Shaping a nanobody against the bacterial protein YoeB

This site on the putative mRNA interferase YoeB poses a mixed chemical problem. Greasy side chains lie among polar ones on a surface built from both helix and strand, so a binder must fit the nonpolar shapes while making up for any hydrogen bonds to water that it displaces.

Target sequence: MNNTIFSLQVIEDLTHWSKSEPRLVKKVFELINDIHKHPFEGLGKPEGLKHQYKGFWSRRITDEHRLIYKPVSEKDILVISVHGHYDQ

Starting nanobody: EVQLVESGGGVVQPGGSLRLSCAASGFTVSRNHMYWYRQAAGIERELIAAIALQGLIYYVDSVKGRFTISRDNSENTMYLQMNSLRAEDTGLYYCARNENPGMFMLGYDFLKSWGQGTLVTVSS

Predicted starting complex, target first:
Amino acid sequence: MNNTIFSLQVIEDLTHWSKSEPRLVKKVFELINDIHKHPFEGLGKPEGLKHQYKGFWSRRITDEHRLIYKPVSEKDILVISVHGHYDQ
Amino acid sequence: EVQLVESGGGVVQPGGSLRLSCAASGFTVSRNHMYWYRQAAGIERELIAAIALQGLIYYVDSVKGRFTISRDNSENTMYLQMNSLRAEDTGLYYCARNENPGMFMLGYDFLKSWGQGTLVTVSS
Repeated sequence: MNNTIFSLQVIEDLTHWSKSEPRLVKKVFELINDIHKHPFEGLGKPEGLKHQYKGFWSRRITDEHRLIYKPVSEKDILVISVHGHYDQ
Repeated sequence: EVQLVESGGGVVQPGGSLRLSCAASGFTVSRNHMYWYRQAAGIERELIAAIALQGLIYYVDSVKGRFTISRDNSENTMYLQMNSLRAEDTGLYYCARNENPGMFMLGYDFLKSWGQGTLVTVSS
């Protein structure tokens, strides 16, 4: 298994969803598994981000929420956000 | 000194149940990200369950619905309730912690604190 590193905010959001909307947590882990197989293509309409988020990528969780992540090595990904699209 | 001591392993028949304990000293279980791994003979350790200090719980698909991770702060102990055991669950079970509270990680090769393991054998 490759490593997934979760920021504190992501852990808190997933913990909340595990109680209120557990299907979102399931979707997030499905996307994370897909990212480990092919970091830049596949499920959730992968999209490279620009400007201050250069190097980060997005996958759709729902209409409202995106998984924001960065491959930090061959084996490791960093997940920094699951809540919002809305975070504008 | 940090110590993790697993217990509760044994021999059970298929379909049986066991409850593993991970008694901790030198740190507080609920303030750490905690993990259960297992290792069958000749195979690398595999993550089977984790609980973040915030309470997020993760299970691998092969144990989901059969195993339950929990913790008891008053006893400074983490548990793994294993139900509907199968032959492929046979192995040495380890608990581990991640001392960095700001980073919950799923995987291997990052953990530095391990117990000695408790053996679970599922056979008729």

Numbering runs sequentially along each chain and follows no antibody scheme. Nothing here is measured in a laboratory: every structure and outcome is computed.

At the start, the nanobody's CDR2 loop rests on helical parts of the target, while its CDR3 loop runs beside a strand near the target's N-terminus. Each mutant is compared with the incumbent, the best design so far, and all changes are made in the binder.

Problem: Does changing Met103 to Tyr and Tyr108 to Ala, both in CDR3, improve predicted binding?

Solution: No, predicted binding stays about the same, and the start remains the incumbent. Tyr103 lies against the target's Ile5 as methionine does. Ala108 gives up the packing on target Met1 and a backbone hydrogen bond to target Asn3, but the binder's Asp109 and Phe110 now engage Asn3, which may compensate.

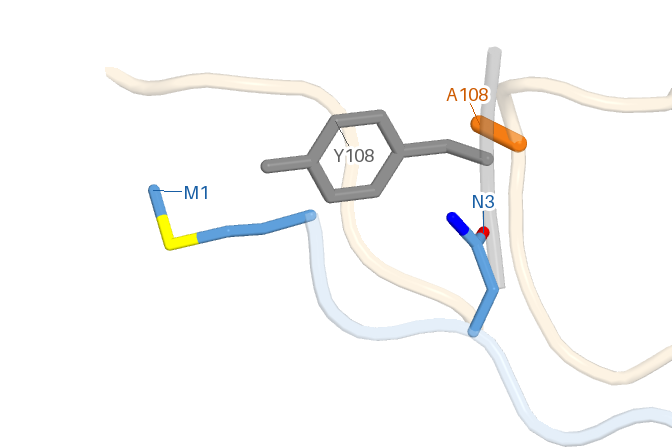
Tyr108 to Ala near target Met1 and Asn3, with the old side chain gray, the new one orange and target residues blue. These views use one predicted model apiece and draw its polar contacts as dashes; the text counts only contacts that most of the models share.

Problem: What is the verdict on Leu106 to Ser with Tyr108 to Gln in CDR3?

Solution: Unfavorable: predicted binding is far weaker. In the incumbent, Leu106 nestles against the target's Phe6 and Phe29, and Tyr108 against its Met1. The mutant cannot be placed reliably on the target. A small polar serine plausibly suits those aromatic rings poorly, though the two changes are not separated.

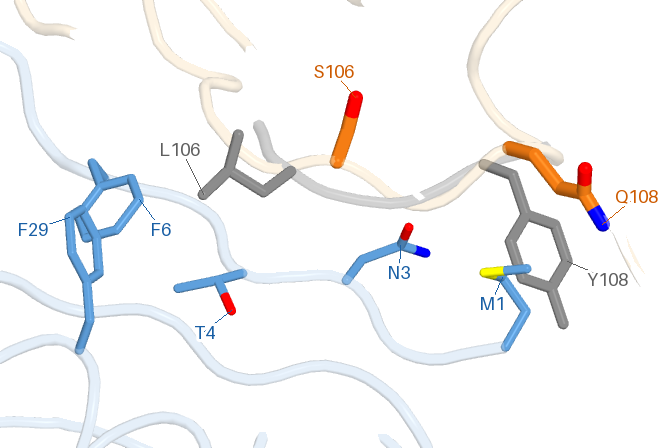
Leu106 to Ser and Tyr108 to Gln, with target Met1, Asn3, Thr4, Phe6 and Phe29.

Problem: Is the CDR2 mutant Tyr58 to Thr a poorer binder than the incumbent?

Solution: Yes, it is predicted to be poorer. Tyr58 sets its ring against the target's Phe29, whereas the mutant has no dependable bound model. Threonine is probably too short to replace that aromatic contact.

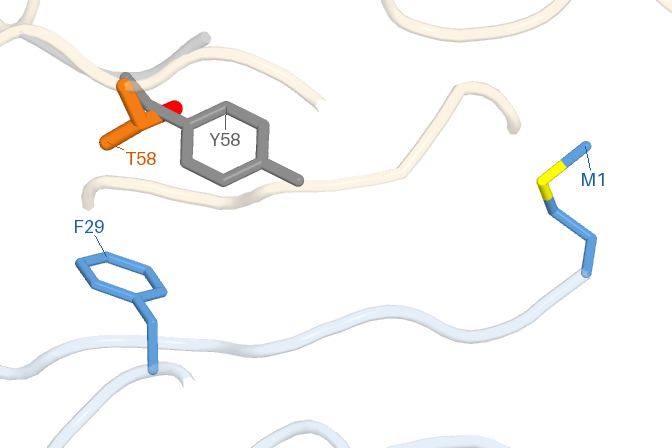
Tyr58 to Thr, with target Met1 and Phe29.

Problem: Does Phe104 to Val in CDR3 make the nanobody bind better?

Solution: No, it is expected to bind worse. Phe104 covers the target's Phe6 and Ile11, and its backbone hydrogen bonds to that of Phe6. The mutant's placement is uncertain, but valine, though hydrophobic, likely lacks the reach to span both side chains.

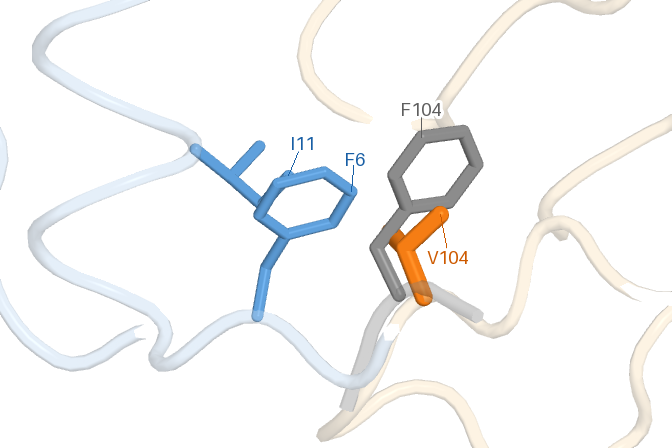
Phe104 to Val, with target Phe6 and Ile11.

Problem: What is the verdict on Gly55 to Tyr in CDR2 with Tyr108 to Gly in CDR3?

Solution: Unfavorable: modelled binding is weaker. In the incumbent, Gly55 grazes the target's Thr15, and Tyr108 meets its Met1 and Asn3. No trustworthy complex emerges for the mutant. A ring at 55 could crowd the helix, or glycine at 108 could loosen the loop.

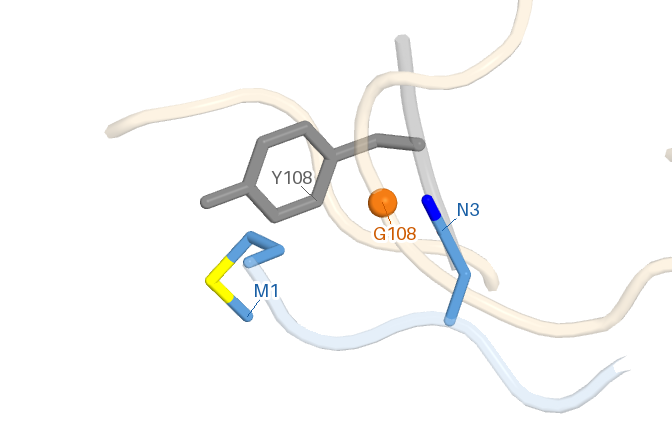
Tyr108 to Gly, with target Met1 and Asn3.

Problem: Is the Leu106 to Pro mutant a poorer binder than the incumbent?

Solution: Yes, far poorer by prediction, and its position on the target is unresolved. Besides touching the target's Phe6 and Phe29, Leu106 pairs its backbone with that of target Thr4. Proline has no amide hydrogen and restricts the chain's shape, so it may spoil both pairing and packing.

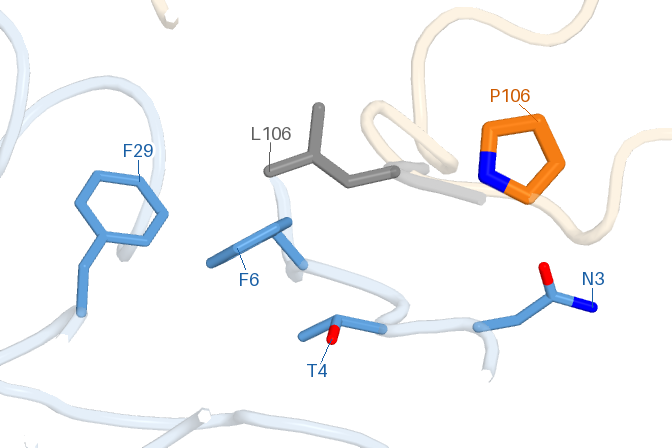
Leu106 to Pro, overlaid on the earlier design's pose, with target Thr4, Phe6 and Phe29.

Problem: Does Leu56 to Asn in CDR2 strengthen predicted binding?

Solution: No, predicted binding is much worse. Leu56 sits on Leu14 and Thr15 of the target's helix, and the mutant finds no convincing fit. Asparagine is close to leucine in size but polar, which suggests that this spot depends on a greasy side chain.

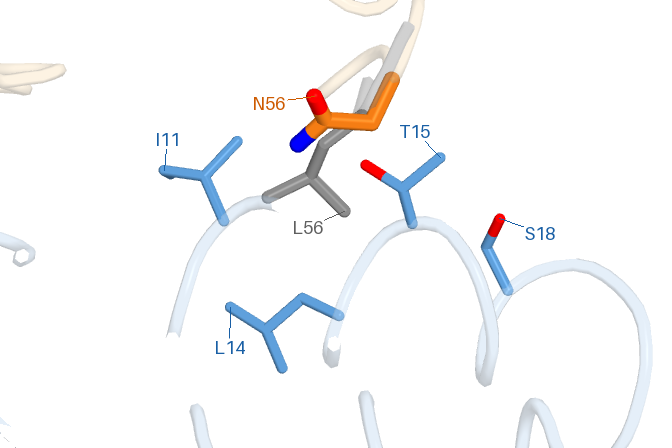
Leu56 to Asn, with target Ile11, Leu14, Thr15 and Ser18.

Problem: What is the verdict on Gln54 to Thr in CDR2?

Solution: Favorable: predicted binding is stronger, and this mutant becomes the incumbent. Gln54 leans only on the target's Ile11. Thr54 keeps that contact and also touches and hydrogen bonds to target Thr15, so its methyl and hydroxyl seem to suit this partly polar helix face. Elsewhere, binder Leu56 reaches target Ile11, and the binder's framework Leu47 meets target Met1.

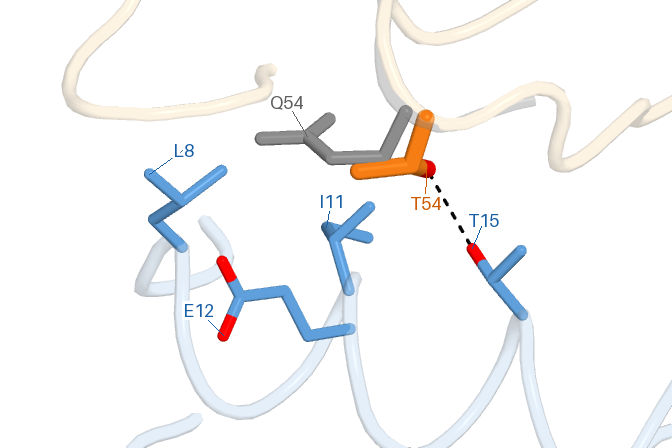
Gln54 to Thr, with target Leu8, Ile11, Glu12 and Thr15.

Problem: With Thr54 in place, is the Tyr108 to Ala mutant a poorer binder?

Solution: No, it is modelled as equivalent, and the incumbent stands. Alanine still touches the target's Met1. Binder Leu47 loses that residue, while binder Phe110 settles against target Asn3 and Ile5. The ring at 108 appears dispensable.

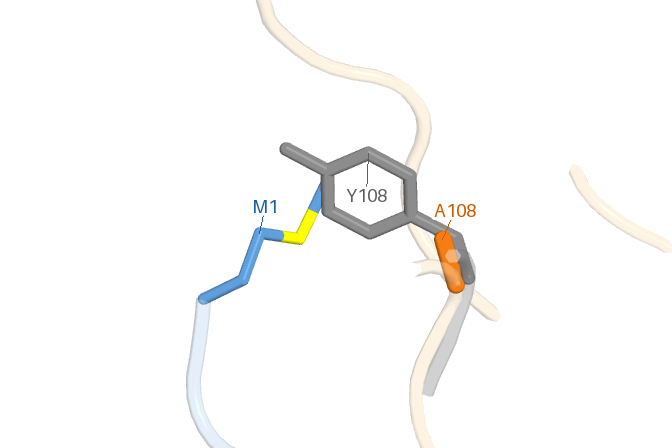
Tyr108 to Ala, with target Met1.

Problem: Does Met103 to Tyr with Phe110 to Thr, both in CDR3, make the nanobody bind better?

Solution: Yes, computed binding goes up, and both changes pass into the new incumbent. Tyr103 keeps methionine's contact with the target's Ile5 and adds its Ser7. Phe110 only brushes target Asn3, Thr110 makes no lasting contact, and binder Leu47 leaves target Met1. The broad ring at 103 may cover the strand better, but neither change can be credited alone.

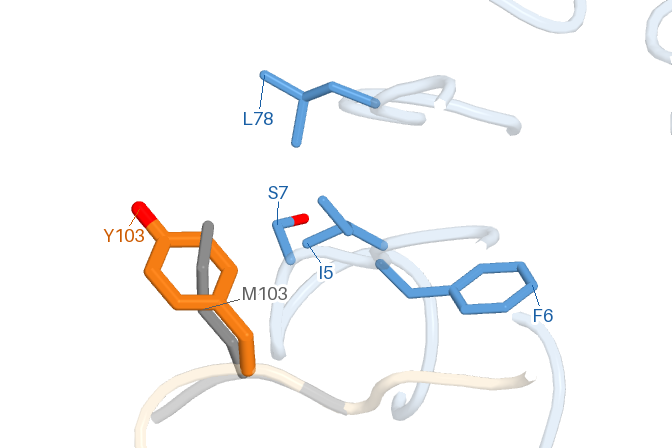
Met103 to Tyr, with target Ile5, Phe6, Ser7 and Leu78.

Problem: What is the verdict on Tyr58 to Trp with Phe104 to Trp?

Solution: Indifferent: predicted binding shows no real change, so neither is kept. Trp58 still meets the target's Phe29, and Trp104 preserves the packing on its Phe6 and Ile11 along with the backbone bond. Binder Met105 gains target Asn3 as Tyr103 loses target Ser7. The larger rings seem to fit without a net benefit.

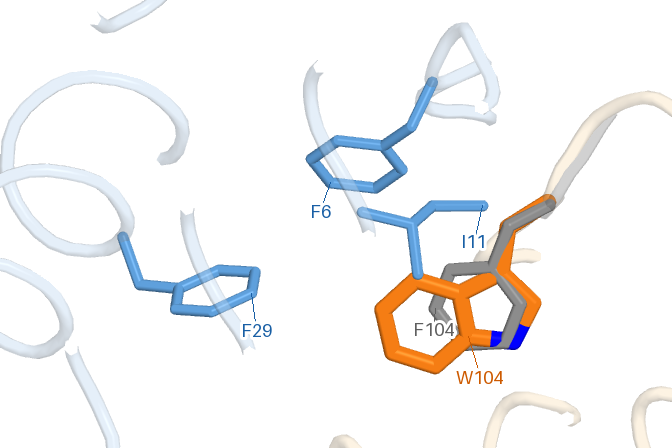
Phe104 to Trp, with target Phe6, Ile11 and Phe29.

Problem: Now that the incumbent carries Tyr103 and Thr110, does Tyr108 to Ala give a poorer binder?

Solution: No, the prediction is an equivalent binder, and Tyr108 stays. Alanine retains both the contact with target Met1 and the hydrogen bond to target Asn3, although binder Tyr103 slips off target Ser7. That bond comes from the binder's backbone, so it needs no ring.

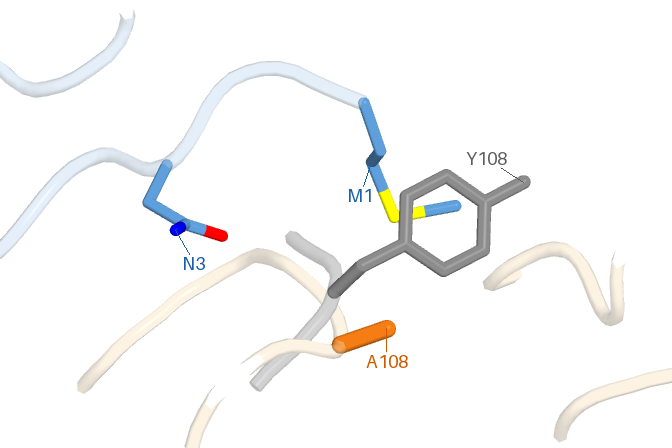
Tyr108 to Ala, with target Met1 and Asn3.

Problem: Does Phe104 to Leu improve predicted binding?

Solution: No, predicted binding is about level, and Phe104 remains. Leucine makes the same backbone bond to the target's Phe6 and the same contacts with its Phe6 and Ile11. Set beside the valine result, this suggests that nonpolar reach matters more here than aromaticity.

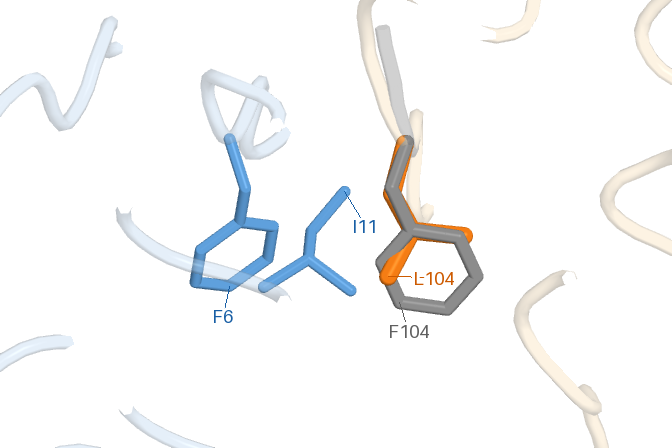
Phe104 to Leu, with target Phe6 and Ile11.

Problem: What is the verdict on Phe104 to Arg with Met105 to Ser in CDR3?

Solution: Unfavorable: expected binding is far weaker, with no reliable bound arrangement. In the incumbent, Phe104 covers the target's Phe6 and Ile11, and Met105 its Ile5. A charge and a small hydroxyl are probably poor partners for these hydrocarbon side chains, though each one's share of the loss is unknown.

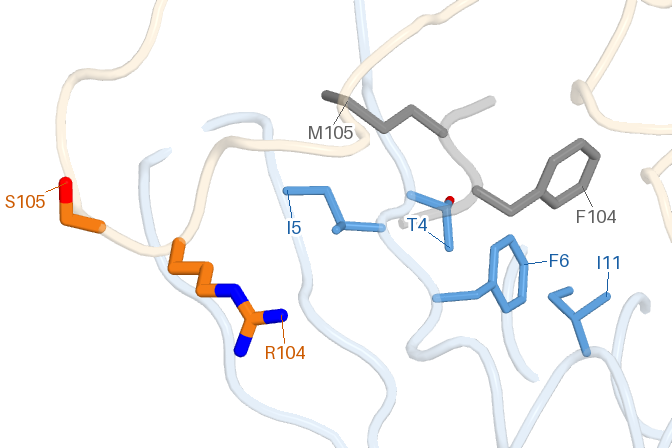
Phe104 to Arg and Met105 to Ser, overlaid on the earlier design's pose, with target Ile5, Phe6 and Ile11.

Problem: Is the mutant with Leu56 to Asn in CDR2 and Gly107 to Tyr in CDR3 a poorer binder?

Solution: Yes, it is predicted to be much poorer, and its contacts cannot be read with confidence. The incumbent's Leu56 spans target Ile11, Leu14 and Thr15, while Gly107 skims target Asn2 and Asn3. Asn56 alone is very damaging in the starting design, so this says little about Tyr107.

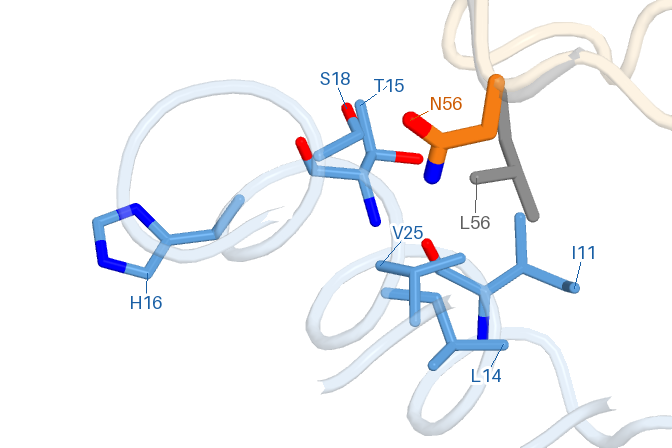
Leu56 to Asn, overlaid on the earlier design's pose, with target Ile11, Leu14 and Thr15.

Problem: Does Gly102 to Phe with Leu106 to Trp, both in CDR3, make the nanobody bind better?

Solution: No, modelled binding is far worse. Phe102 presses on the target's Leu8, which glycine hardly reaches. Trp106 touches target Thr4, Phe6 and Phe29 but lacks leucine's backbone bond to Thr4. The bond from binder Phe104 to target Phe6 also disappears, as do the contacts of Leu56 with target Ile11 and Tyr103 with target Ser7. The added bulk seems to pry the loop off the strand.

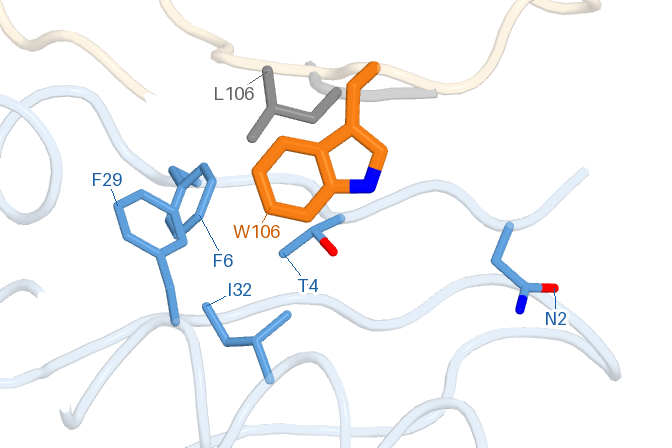
Leu106 to Trp, with target Thr4, Phe6, Phe29 and Ile32.

Problem: What is the verdict on Met105 to Val with Thr110 to Tyr?

Solution: Favorable: computed binding is stronger, and this mutant takes over as incumbent. Val105 keeps methionine's contact with the target's Ile5. Where Thr110 has no stable partner, Tyr110 lies against target Asn3, Ile5 and Asp76 and hydrogen bonds to Asp76. Binder Asp109 now touches and hydrogen bonds to target Asn3, while Tyr103 loses target Ser7. Tyrosine's long, hydroxyl-tipped ring is an appealing explanation, but valine's preference for extended backbones may also help.

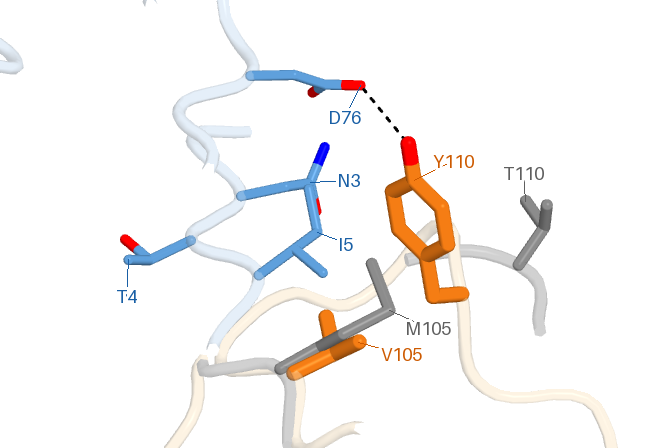
Thr110 to Tyr and Met105 to Val, with the old binder overlaid on the new pose beside target Asn3, Ile5 and Asp76.

Problem: Is the mutant with Leu56 to Gln and Phe104 to Tyr a poorer binder than the incumbent?

Solution: Yes, far poorer in the prediction. Gln56 keeps the target's Leu14 and gains a hydrogen bond to its Ser18, but lets go of its Ile11 and Thr15. Tyr104 preserves phenylalanine's contacts, and binder Tyr110 loses target Ile5. Given the asparagine result, polarity at 56 is the likelier cause, though the new hydroxyl at 104 could contribute.

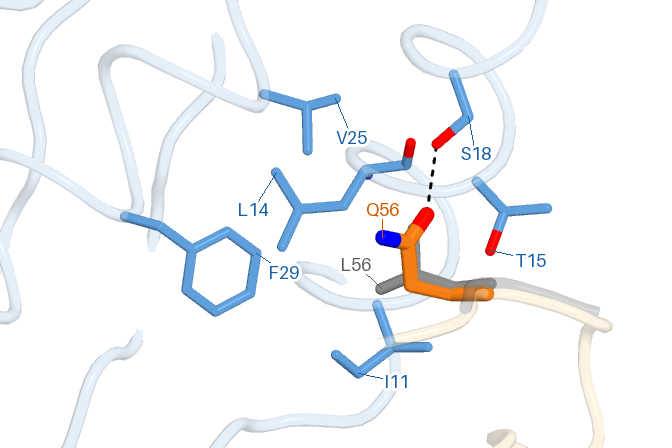
Leu56 to Gln, with target Ile11, Leu14, Thr15 and Ser18.

Problem: Does Gly107 to Glu with Tyr110 to Glu strengthen predicted binding?

Solution: No, predicted binding falls steeply. Glu107, like glycine, only grazes the target's N-terminal residues. Glu110 keeps none of tyrosine's hold on target Asn3, Ile5 and Asp76, and binder Asp109 stops packing against Asn3. Lost ring contacts and repulsion from the acidic Asp76 are plausible causes, but a cost at 107 cannot be excluded.

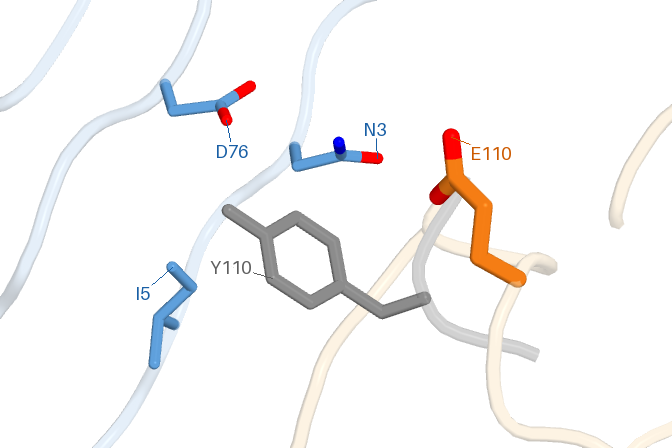
Tyr110 to Glu, with target Asn3, Ile5 and Asp76.

The best design overall differs from the start by Gln54 to Thr, Met103 to Tyr, Met105 to Val and Phe110 to Tyr, the last by way of threonine. It is predicted to bind far better than the start, and its interface is modelled with confidence.

Final nanobody: EVQLVESGGGVVQPGGSLRLSCAASGFTVSRNHMYWYRQAAGIERELIAAIALTGLIYYVDSVKGRFTISRDNSENTMYLQMNSLRAEDTGLYYCARNENPGYFVLGYDYLKSWGQGTLVTVSS

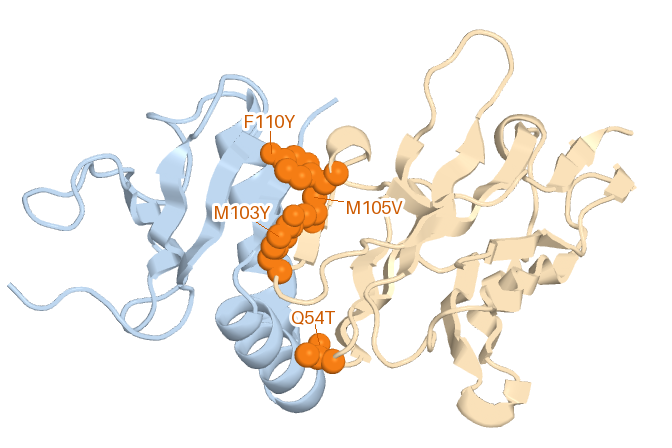
The whole final complex, with the target pale blue, the binder pale orange and side chains that differ from the start as orange spheres.

The predictions favor a binder that pairs the backbone of CDR3 positions 104 and 106 with the target's Phe6 and Thr4, and surrounds that pairing with nonpolar contacts. Leucine is the best residue tried at 106, against target Phe6 and Phe29, while 104 needs a hydrophobic side chain with the reach of leucine or phenylalanine. Tyr103, Val105 and Tyr110 are favored as a group around target Ile5, with Tyr110 bonding to target Asp76 and Asp109 to target Asn3. Position 108 does about as well with alanine as with tyrosine.

On the helical side, the predictions favor a compact threonine at 54 that bonds to target Thr15, a greasy leucine at 56, and an aromatic ring at 58 against target Phe29. They argue against polar amides at 56, short side chains at 58 or 104, and proline at 106. From paired changes, and so less firmly, they also warn against serine at 106, arginine with serine at 104 and 105, acids at 107 and 110, and added bulk at 102 and 106 that disturbs the backbone pairing.